# A minibinder on the sheet of a Bet v I/major latex protein domain

The target was a Bet v I/Major latex protein domain-containing protein from Brassicaceae, possibly a single domain of it: MEEASRAEQWQGKVSVTLLKAKADQIWPLFTDFFNLNKWLPTIRTCYGIYGEPGCIRFCSGSGSGWSKEKLVAVDPVERVMRYEIVESNIGFESYVSTVKVSPRGEVGDVDGCVVEWSFTVDPVRGMSLDGLVKSYEEALGVITKNMEESLF

The starting design was a 75-residue minibinder: RKINYVGKEEYAERKRRIRAAPPDERERVVLEIAKSLLAGMGEDDEDSREALRHILSFFVGKELADRVMAALERQ

The two are predicted to dock like this:
Amino acid sequence: MEEASRAEQWQGKVSVTLLKAKADQIWPLFTDFFNLNKWLPTIRTCYGIYGEPGCIRFCSGSGSGWSKEKLVAVDPVERVMRYEIVESNIGFESYVSTVKVSPRGEVGDVDGCVVEWSFTVDPVRGMSLDGLVKSYEEALGVITKNMEESLF
Amino acid sequence: RKINYVGKEEYAERKRRIRAAPPDERERVVLEIAKSLLAGMGEDDEDSREALRHILSFFVGKELADRVMAALERQ
Repeated sequence: MEEASRAEQWQGKVSVTLLKAKADQIWPLFTDFFNLNKWLPTIRTCYGIYGEPGCIRFCSGSGSGWSKEKLVAVDPVERVMRYEIVESNIGFESYVSTVKVSPRGEVGDVDGCVVEWSFTVDPVRGMSLDGLVKSYEEALGVITKNMEESLF
Repeated sequence: RKINYVGKEEYAERKRRIRAAPPDERERVVLEIAKSLLAGMGEDDEDSREALRHILSFFVGKELADRVMAALERQ
């Protein structure tokens, strides 16, 4: 009955430390779910719809790739959000992603924050796990740089 | 730049309007909704129309969405 499919999933995690923007300044920009293309220029369009269960954003990227991404959980206390890809033409199956925004250090008044972006997904035809992780590192760097610049 | 989302109340209202339409008028009602959504996107280009096709499929499913997009291209 049990399958080996979970052992076959790719997992990745990337993080960026920002030195100026605090967690409570960055977190709302991520939860503004339908405006991801404001921060990541390789997303050409981002359009949202409210529905059951939850919000879905349609994102188109470079070339002809697109994904429909459903916001499945938001924890505003821990600043964790989770979304799933419910449909795509780029071969993402069983995709779950988590974004967490944390203060730097234990003192709440310290400037800066840490943004972690992690995913699980079935292996994607035509990609490598290392390549996907590297593209996530680059994307998170661009997103957070643009977010921090917008604040100052 | 125009609105890039369909809000909760707008989604519900449009779903009700489509559901209430007689079967022989449903495509026309969906076409009117499609024109309104496209106008709200602020641009009528290939990217906006691709997004619109996918948004319509949440309202009516792929087959009717495709027919409506084809009708929209004849406009």

The site lay across several strands of the target and their adjoining loops. A binder loop near the N terminus paired with the backbone of target Gly48 and Tyr50. The binder's third helix covered target Tyr47, Ile49 and Phe58, with the target's charged Arg44 and Lys68 nearby.

All structures and binding outcomes here were computed, and none was tested by experiment. Each step made substitutions in the binder that was then the running best, and was judged against it.

## The pairing loop and the third helix

The first step combined Asn4Gln and Tyr11Leu, and predicted binding was far weaker. The variant could not be placed reliably on the target. Binder Asn4 had hydrogen-bonded to target Asn35 and to the backbone of target Phe34 and Cys46, while binder Tyr11 had rested on target Ile49. A longer amide may have overshot its partners, although either substitution could have been responsible.

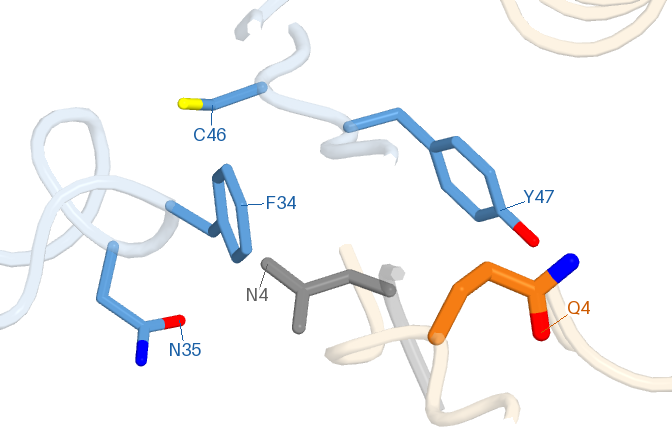
Asn4Gln, laid onto the earlier pose, with the old side chain gray, the new one orange, and target Phe34, Asn35, Cys46 and Tyr47 blue. These views use one predicted model apiece and draw its polar contacts as dashes; only those that persist from model to model count as bonds in the text.

Ser57Glu was predicted to improve binding and was carried forward. The serine had only grazed target Lys68, whereas the longer, negatively charged glutamate formed a salt bridge with it. That attraction apparently outweighed both the nearby like charge of target Glu87 and a lost contact between binder Ile55 and target Ile49.

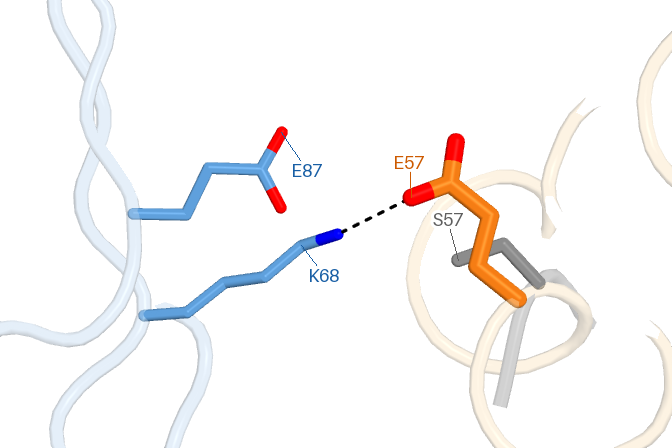
Ser57Glu with target Lys68 and Glu87.

With Gly7Ser, Ser48Asn and Ile55Val, the modelled interaction got stronger, and all three entered the running best. Binder Asn48 hydrogen-bonded to target Thr45, where serine had found no lasting partner. Binder Val55 lay against target Tyr47, Gly48 and Ile49, whereas isoleucine had engaged only the tyrosine. Binder position 7 remained marginal. The new bond and the better fit were both plausible contributors, but neither was tested alone.

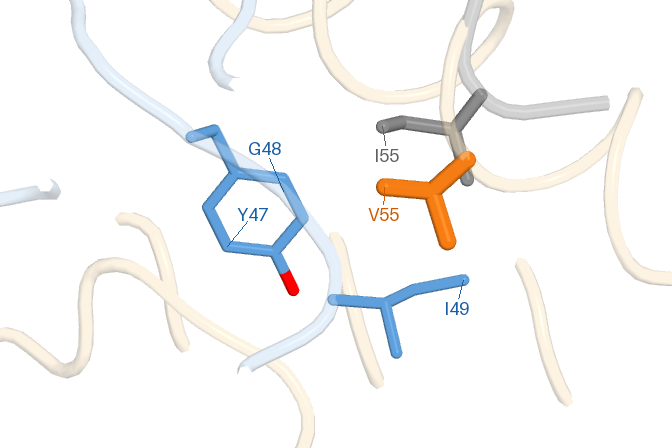
Ile55Val with target Tyr47, Gly48 and Ile49.

Glu50Met weakened predicted binding. Methionine kept the glutamate's contact with target Phe58 and also reached target Trp66. Elsewhere, however, binder His54 lost a hydrogen bond to the backbone of target Ile56, and binder Val55 drew away from target Gly48. The added packing may have come at the cost of how the helix sat.

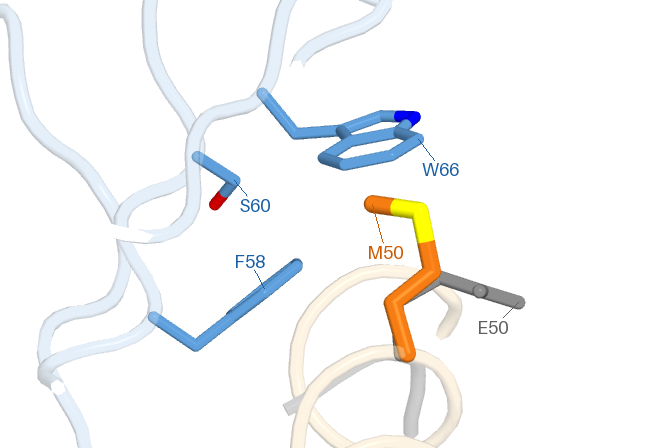
Glu50Met with target Phe58, Ser60 and Trp66.

## Around target Tyr47 and its adjoining loop

Ile3Ser with Val55Leu was predicted to impair binding severely. Binder position 3 only brushed target Tyr47 in either form. The leucine kept target Tyr47 and Ile49 but lost Gly48, and binder Asp47 lost its hydrogen bond to target Ser60. The compact valine probably fitted this surface better, though the serine's share was unknown.

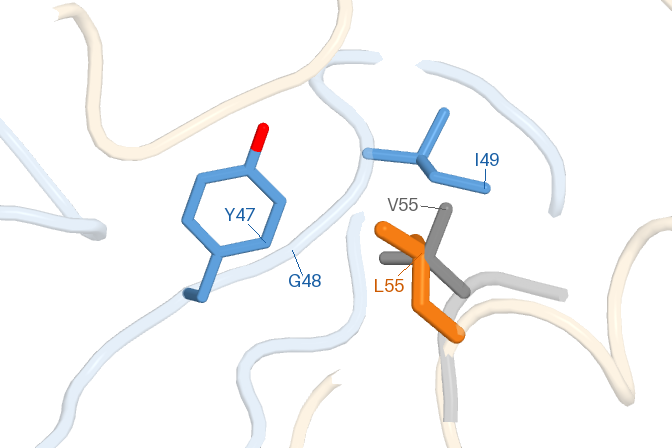
Val55Leu with target Tyr47, Gly48 and Ile49.

The next step introduced Ile3Leu, Lys8Met and Glu57Asp, and the modelled interaction got much weaker. No dependable bound arrangement emerged. Binder Lys8 had touched target Gly51, and binder Glu57 had paired with target Lys68. Aspartate keeps the charge but has less reach, which offered one possible explanation among the three changes.

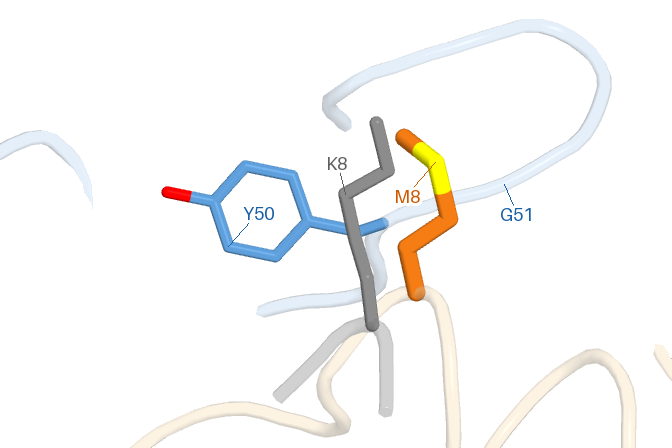
Lys8Met with target Tyr50 and Gly51.

Leu37Val, in the second helix, made predicted binding far weaker. Valine packed against target Tyr47, which leucine had hardly reached, but binder Asp47 let go of target Ser60 and binder Val55 of target Gly48. These losses suggested a shift of the third helix, without fully explaining so large an effect.

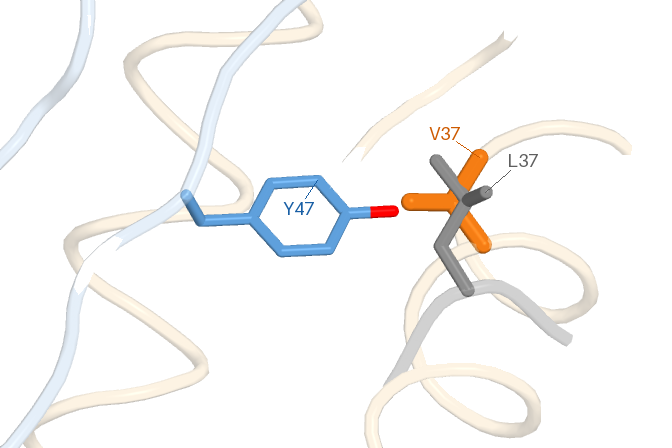
Leu37Val with target Tyr47.

Together, Ile3Thr, Tyr5Glu and Ser36Asp were predicted to impair binding. Binder Tyr5 had lain against target Phe34 and Tyr50, and glutamate retained only the phenylalanine. Binder positions 3 and 36 made little or no contact before or after, so the loss of aromatic packing was the likeliest cause.

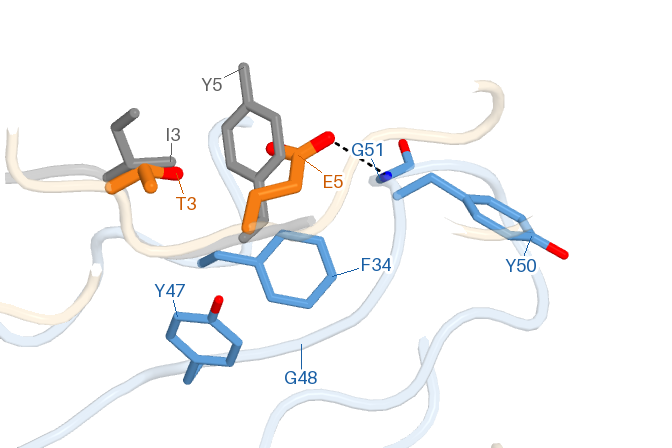
Tyr5Glu and Ile3Thr with target Phe34, Tyr47 and Tyr50.

## Across the strands, from target Arg44 to Lys68

After Tyr11Pro and Asp47Glu, predicted binding was far weaker, and the binder's placement became uncertain. Binder Asp47 had combined a salt bridge to target Arg44 with a hydrogen bond to target Ser60, a geometry that a longer side chain might not reproduce. Proline could equally have distorted the first helix while removing the ring that met target Ile49.

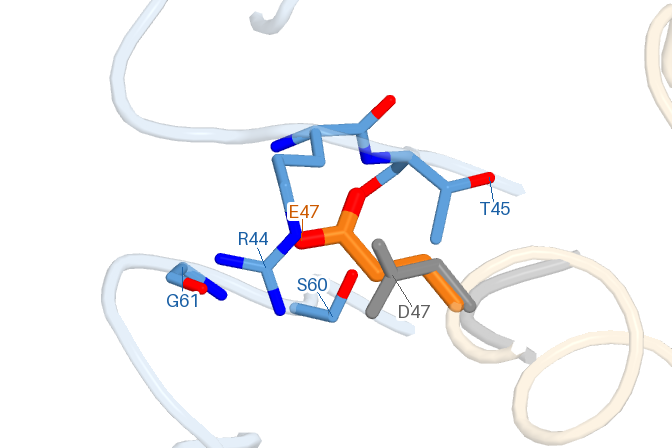
Asp47Glu, laid onto the earlier pose, with target Arg44, Thr45 and Ser60.

Tyr5Leu, Glu50Phe and Glu57Arg greatly weakened the modelled interaction, leaving no trustworthy complex to inspect. Arginine put a positive charge where glutamate had paired with target Lys68, so repulsion was plausible. Losing the ring at binder position 5, or adding one beside target Phe58, may also have mattered.

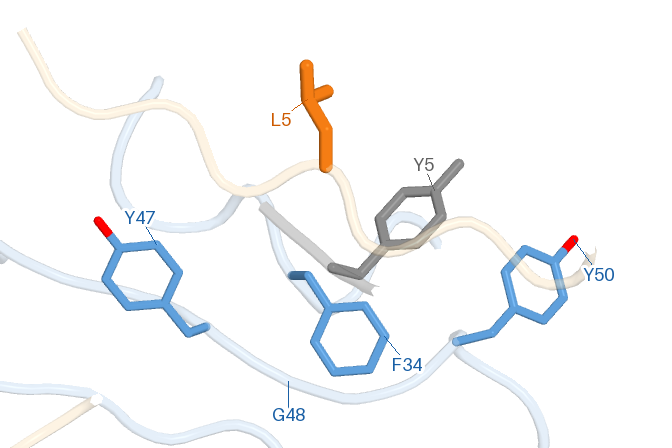
Tyr5Leu with target Phe34, Tyr47 and Tyr50.

When Glu50Met returned alongside Phe58Gln, predicted binding was stronger, and both joined the running best. Binder Met50 again reached target Phe58 and Trp66, while binder Gln58 kept the contact with target Ile49 that phenylalanine had made. Because Glu50Met alone had weakened the same parent design, the glutamine made the difference in this pairing. Perhaps a slimmer, flexible side chain let the helix settle, but its effect without methionine was not tested.

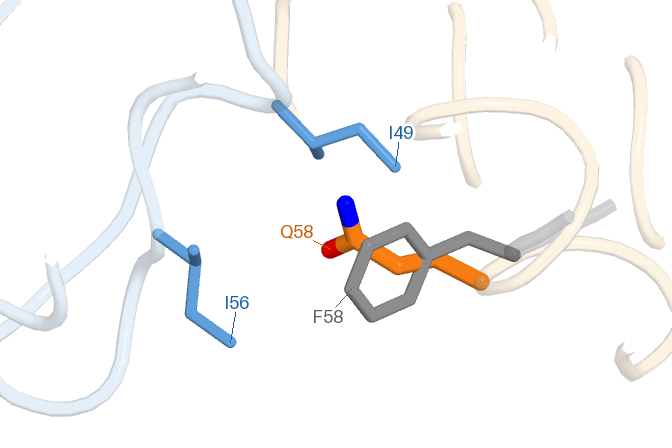
Binder Phe58Gln with target Ile49 and Ile56.

Lys8Tyr with His54Tyr gave a weaker modelled interaction. Binder position 8 traded a salt bridge with target Glu52 for packing and a backbone hydrogen bond to target Tyr50. Binder Tyr54 kept the histidine's contacts with target Ile56, Phe58 and Lys68, but not its hydrogen bond to the Ile56 backbone. The larger rings apparently did not repay the interactions they displaced.

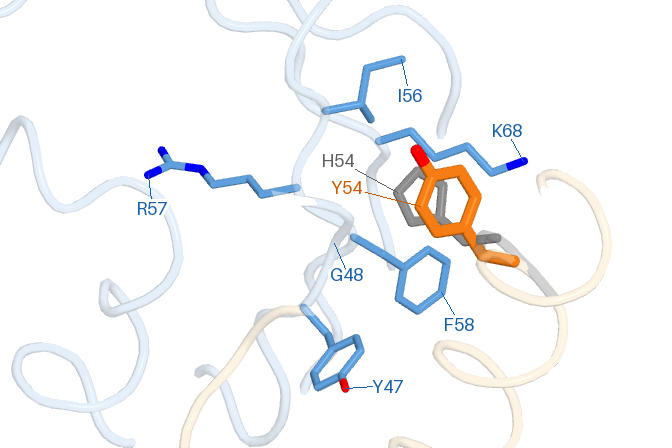
His54Tyr with target Ile56, Phe58 and Lys68.

## On either side of target Gly48 and Ile49

Asn4Val and Met50Val were predicted to impair binding greatly. Binder Val4 only skimmed the target, losing the asparagine's hydrogen bonds to target Phe34, Asn35, Asn37 and Cys46, as well as the backbone pairing with Gly48. Binder Val50 kept target Phe58 but fell short of Trp66. Valine has neither an amide nor methionine's reach, so both changes may have contributed.

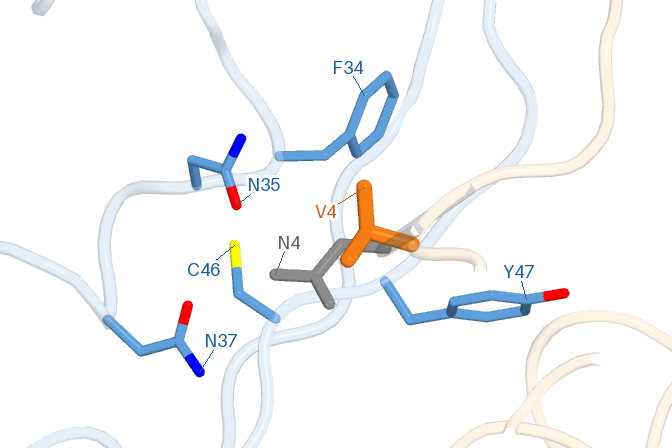
Asn4Val with target Phe34, Asn35, Asn37 and Cys46.

Val55Glu alone made predicted binding far weaker, and no well-defined complex remained. The valine had sat against target Tyr47, Gly48 and Ile49. A carboxylate there would probably have had to shed water without gaining a compensating positive partner.

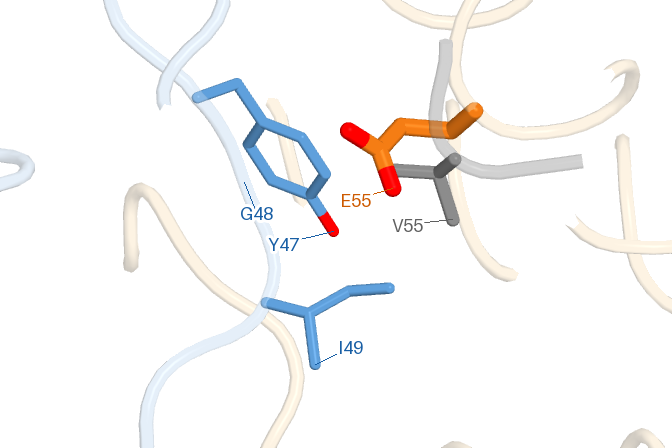
Val55Glu with target Tyr47, Gly48 and Ile49.

Leu37Ile and His54Ser strengthened the modelled interaction, and both were retained. Binder Ile37 turned a glancing contact with target Tyr47 into packing. Binder Ser54 still met target Phe58 and Lys68, though it gave up Ile56. Valine at binder position 37 had also reached the tyrosine yet fared poorly, so that contact alone did not explain the gain, and the two substitutions could not be separated.

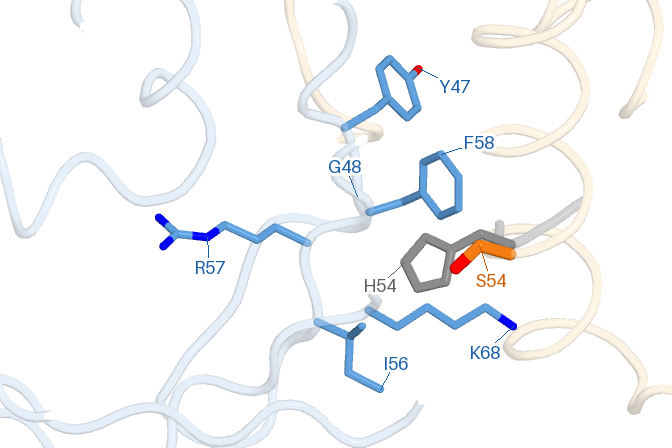
His54Ser with target Ile56, Phe58 and Lys68.

With Tyr5Glu and Phe59Leu, predicted binding was much weaker. This time binder Glu5 kept both target Phe34 and Tyr50, but binder Leu59 lost the phenylalanine's contact with target Ile49. The hydrogen bond from binder Asn48 to target Thr45 also disappeared. Removing either ring may have loosened the fit.

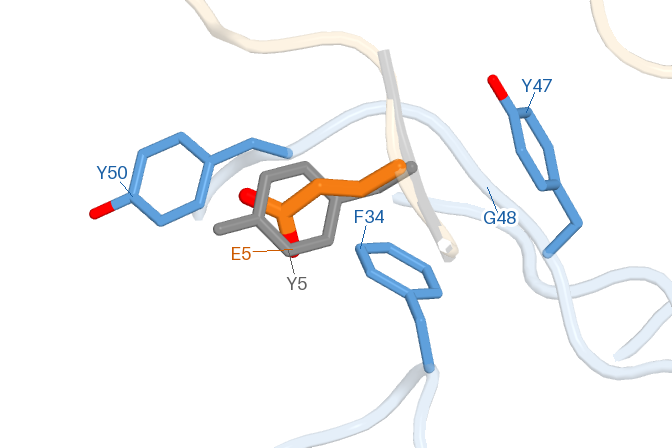
Tyr5Glu with target Phe34, Tyr47 and Tyr50.

## The binder's N-terminal loop and its surroundings

Asn4Ala, Lys8Val and Ser54Glu made the modelled interaction far weaker, and the binder found no convincing position. Alanine removed the loop's hydrogen-bonding amide, valine removed the charge paired with target Glu52, and glutamate brought a charge beside target Phe58. Any of these could have been costly.

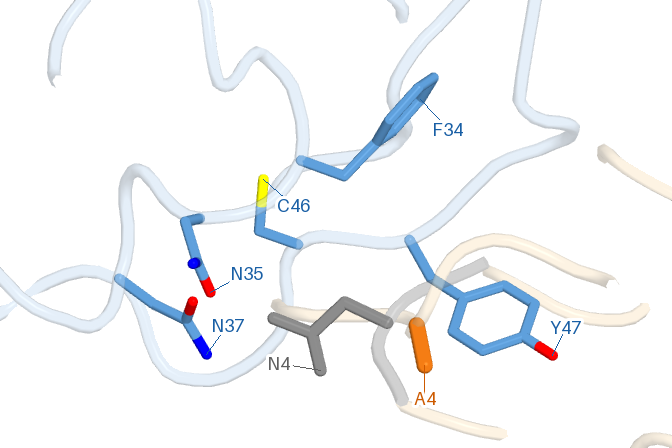
Asn4Ala, laid onto the earlier pose, with target Phe34, Asn37 and Cys46.

Tyr5Arg, Ser7Phe and Ala51Asp were predicted to impair binding severely. The bound geometry was too uncertain to assign new contacts. Binder Ala51 had lain against target Phe58, probably a poor setting for aspartate, but the loop had also lost its tyrosine and gained bulk near target Tyr50.

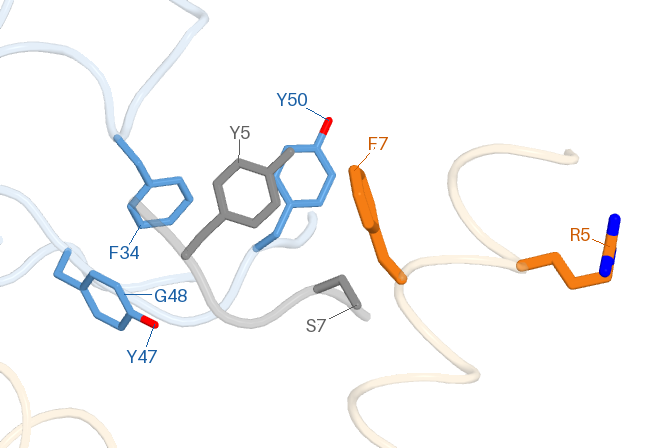
Ser7Phe and Tyr5Arg, laid onto the earlier pose, with target Phe34, Tyr47 and Tyr50.

Ile3Thr with Arg28Ala left predicted binding essentially unchanged, and the running best stood. Binder position 3 still only brushed target Tyr47, and binder position 28 had no persistent partner, consistent with both being peripheral.

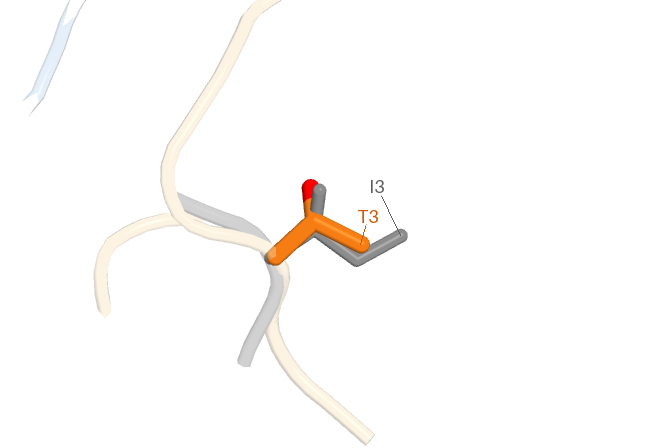
Ile3Thr, with no target residue near enough to be drawn.

## The interface as a whole

The best design carried Gly7Ser, Leu37Ile, Ser48Asn, Glu50Met, His54Ser, Ile55Val, Ser57Glu and Phe58Gln. Its interface was modelled with confidence, and its predicted binding was far stronger than at the start.

Its sequence was: RKINYVSKEEYAERKRRIRAAPPDERERVVLEIAKSILAGMGEDDEDNRMALRSVLEQFVGKELADRVMAALERQ

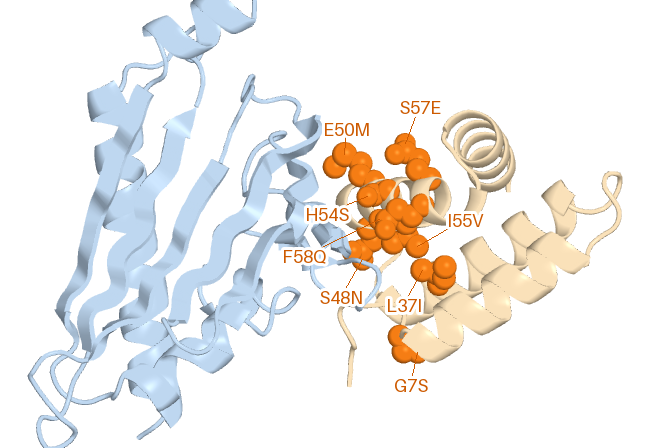
The final complex, with the target pale blue, the binder pale orange, and side chains that differ from the start as orange spheres.

The predictions favored a binder loop paired with the backbone of target Gly48 and Tyr50, carrying a short amide at position 4 and an aromatic ring at position 5. They also favored close nonpolar cover of target Tyr47 and Ile49, supplied by a compact Val55 together with binder Val6, Tyr11, Ile37, Met41 and Phe59. Over target Phe58, the preferred binder had small residues at positions 51 and 54, and a methionine at 50 that was favored only in company with Gln58.

Around this core, the predictions favored polar partners of suitable reach: binder Glu57 for target Lys68, binder Asp47 for target Arg44 and Ser60, binder Asn48 for target Thr45, and binder Lys8 for target Glu52. Of these, only Glu57 was tested alone. The clearest things to avoid in the binder were a negative charge at position 55 and valine at 37. Combined substitutions also argued, less directly, against replacing Asn4, Tyr5 or Phe59, and against shortening Glu57 or reversing its charge.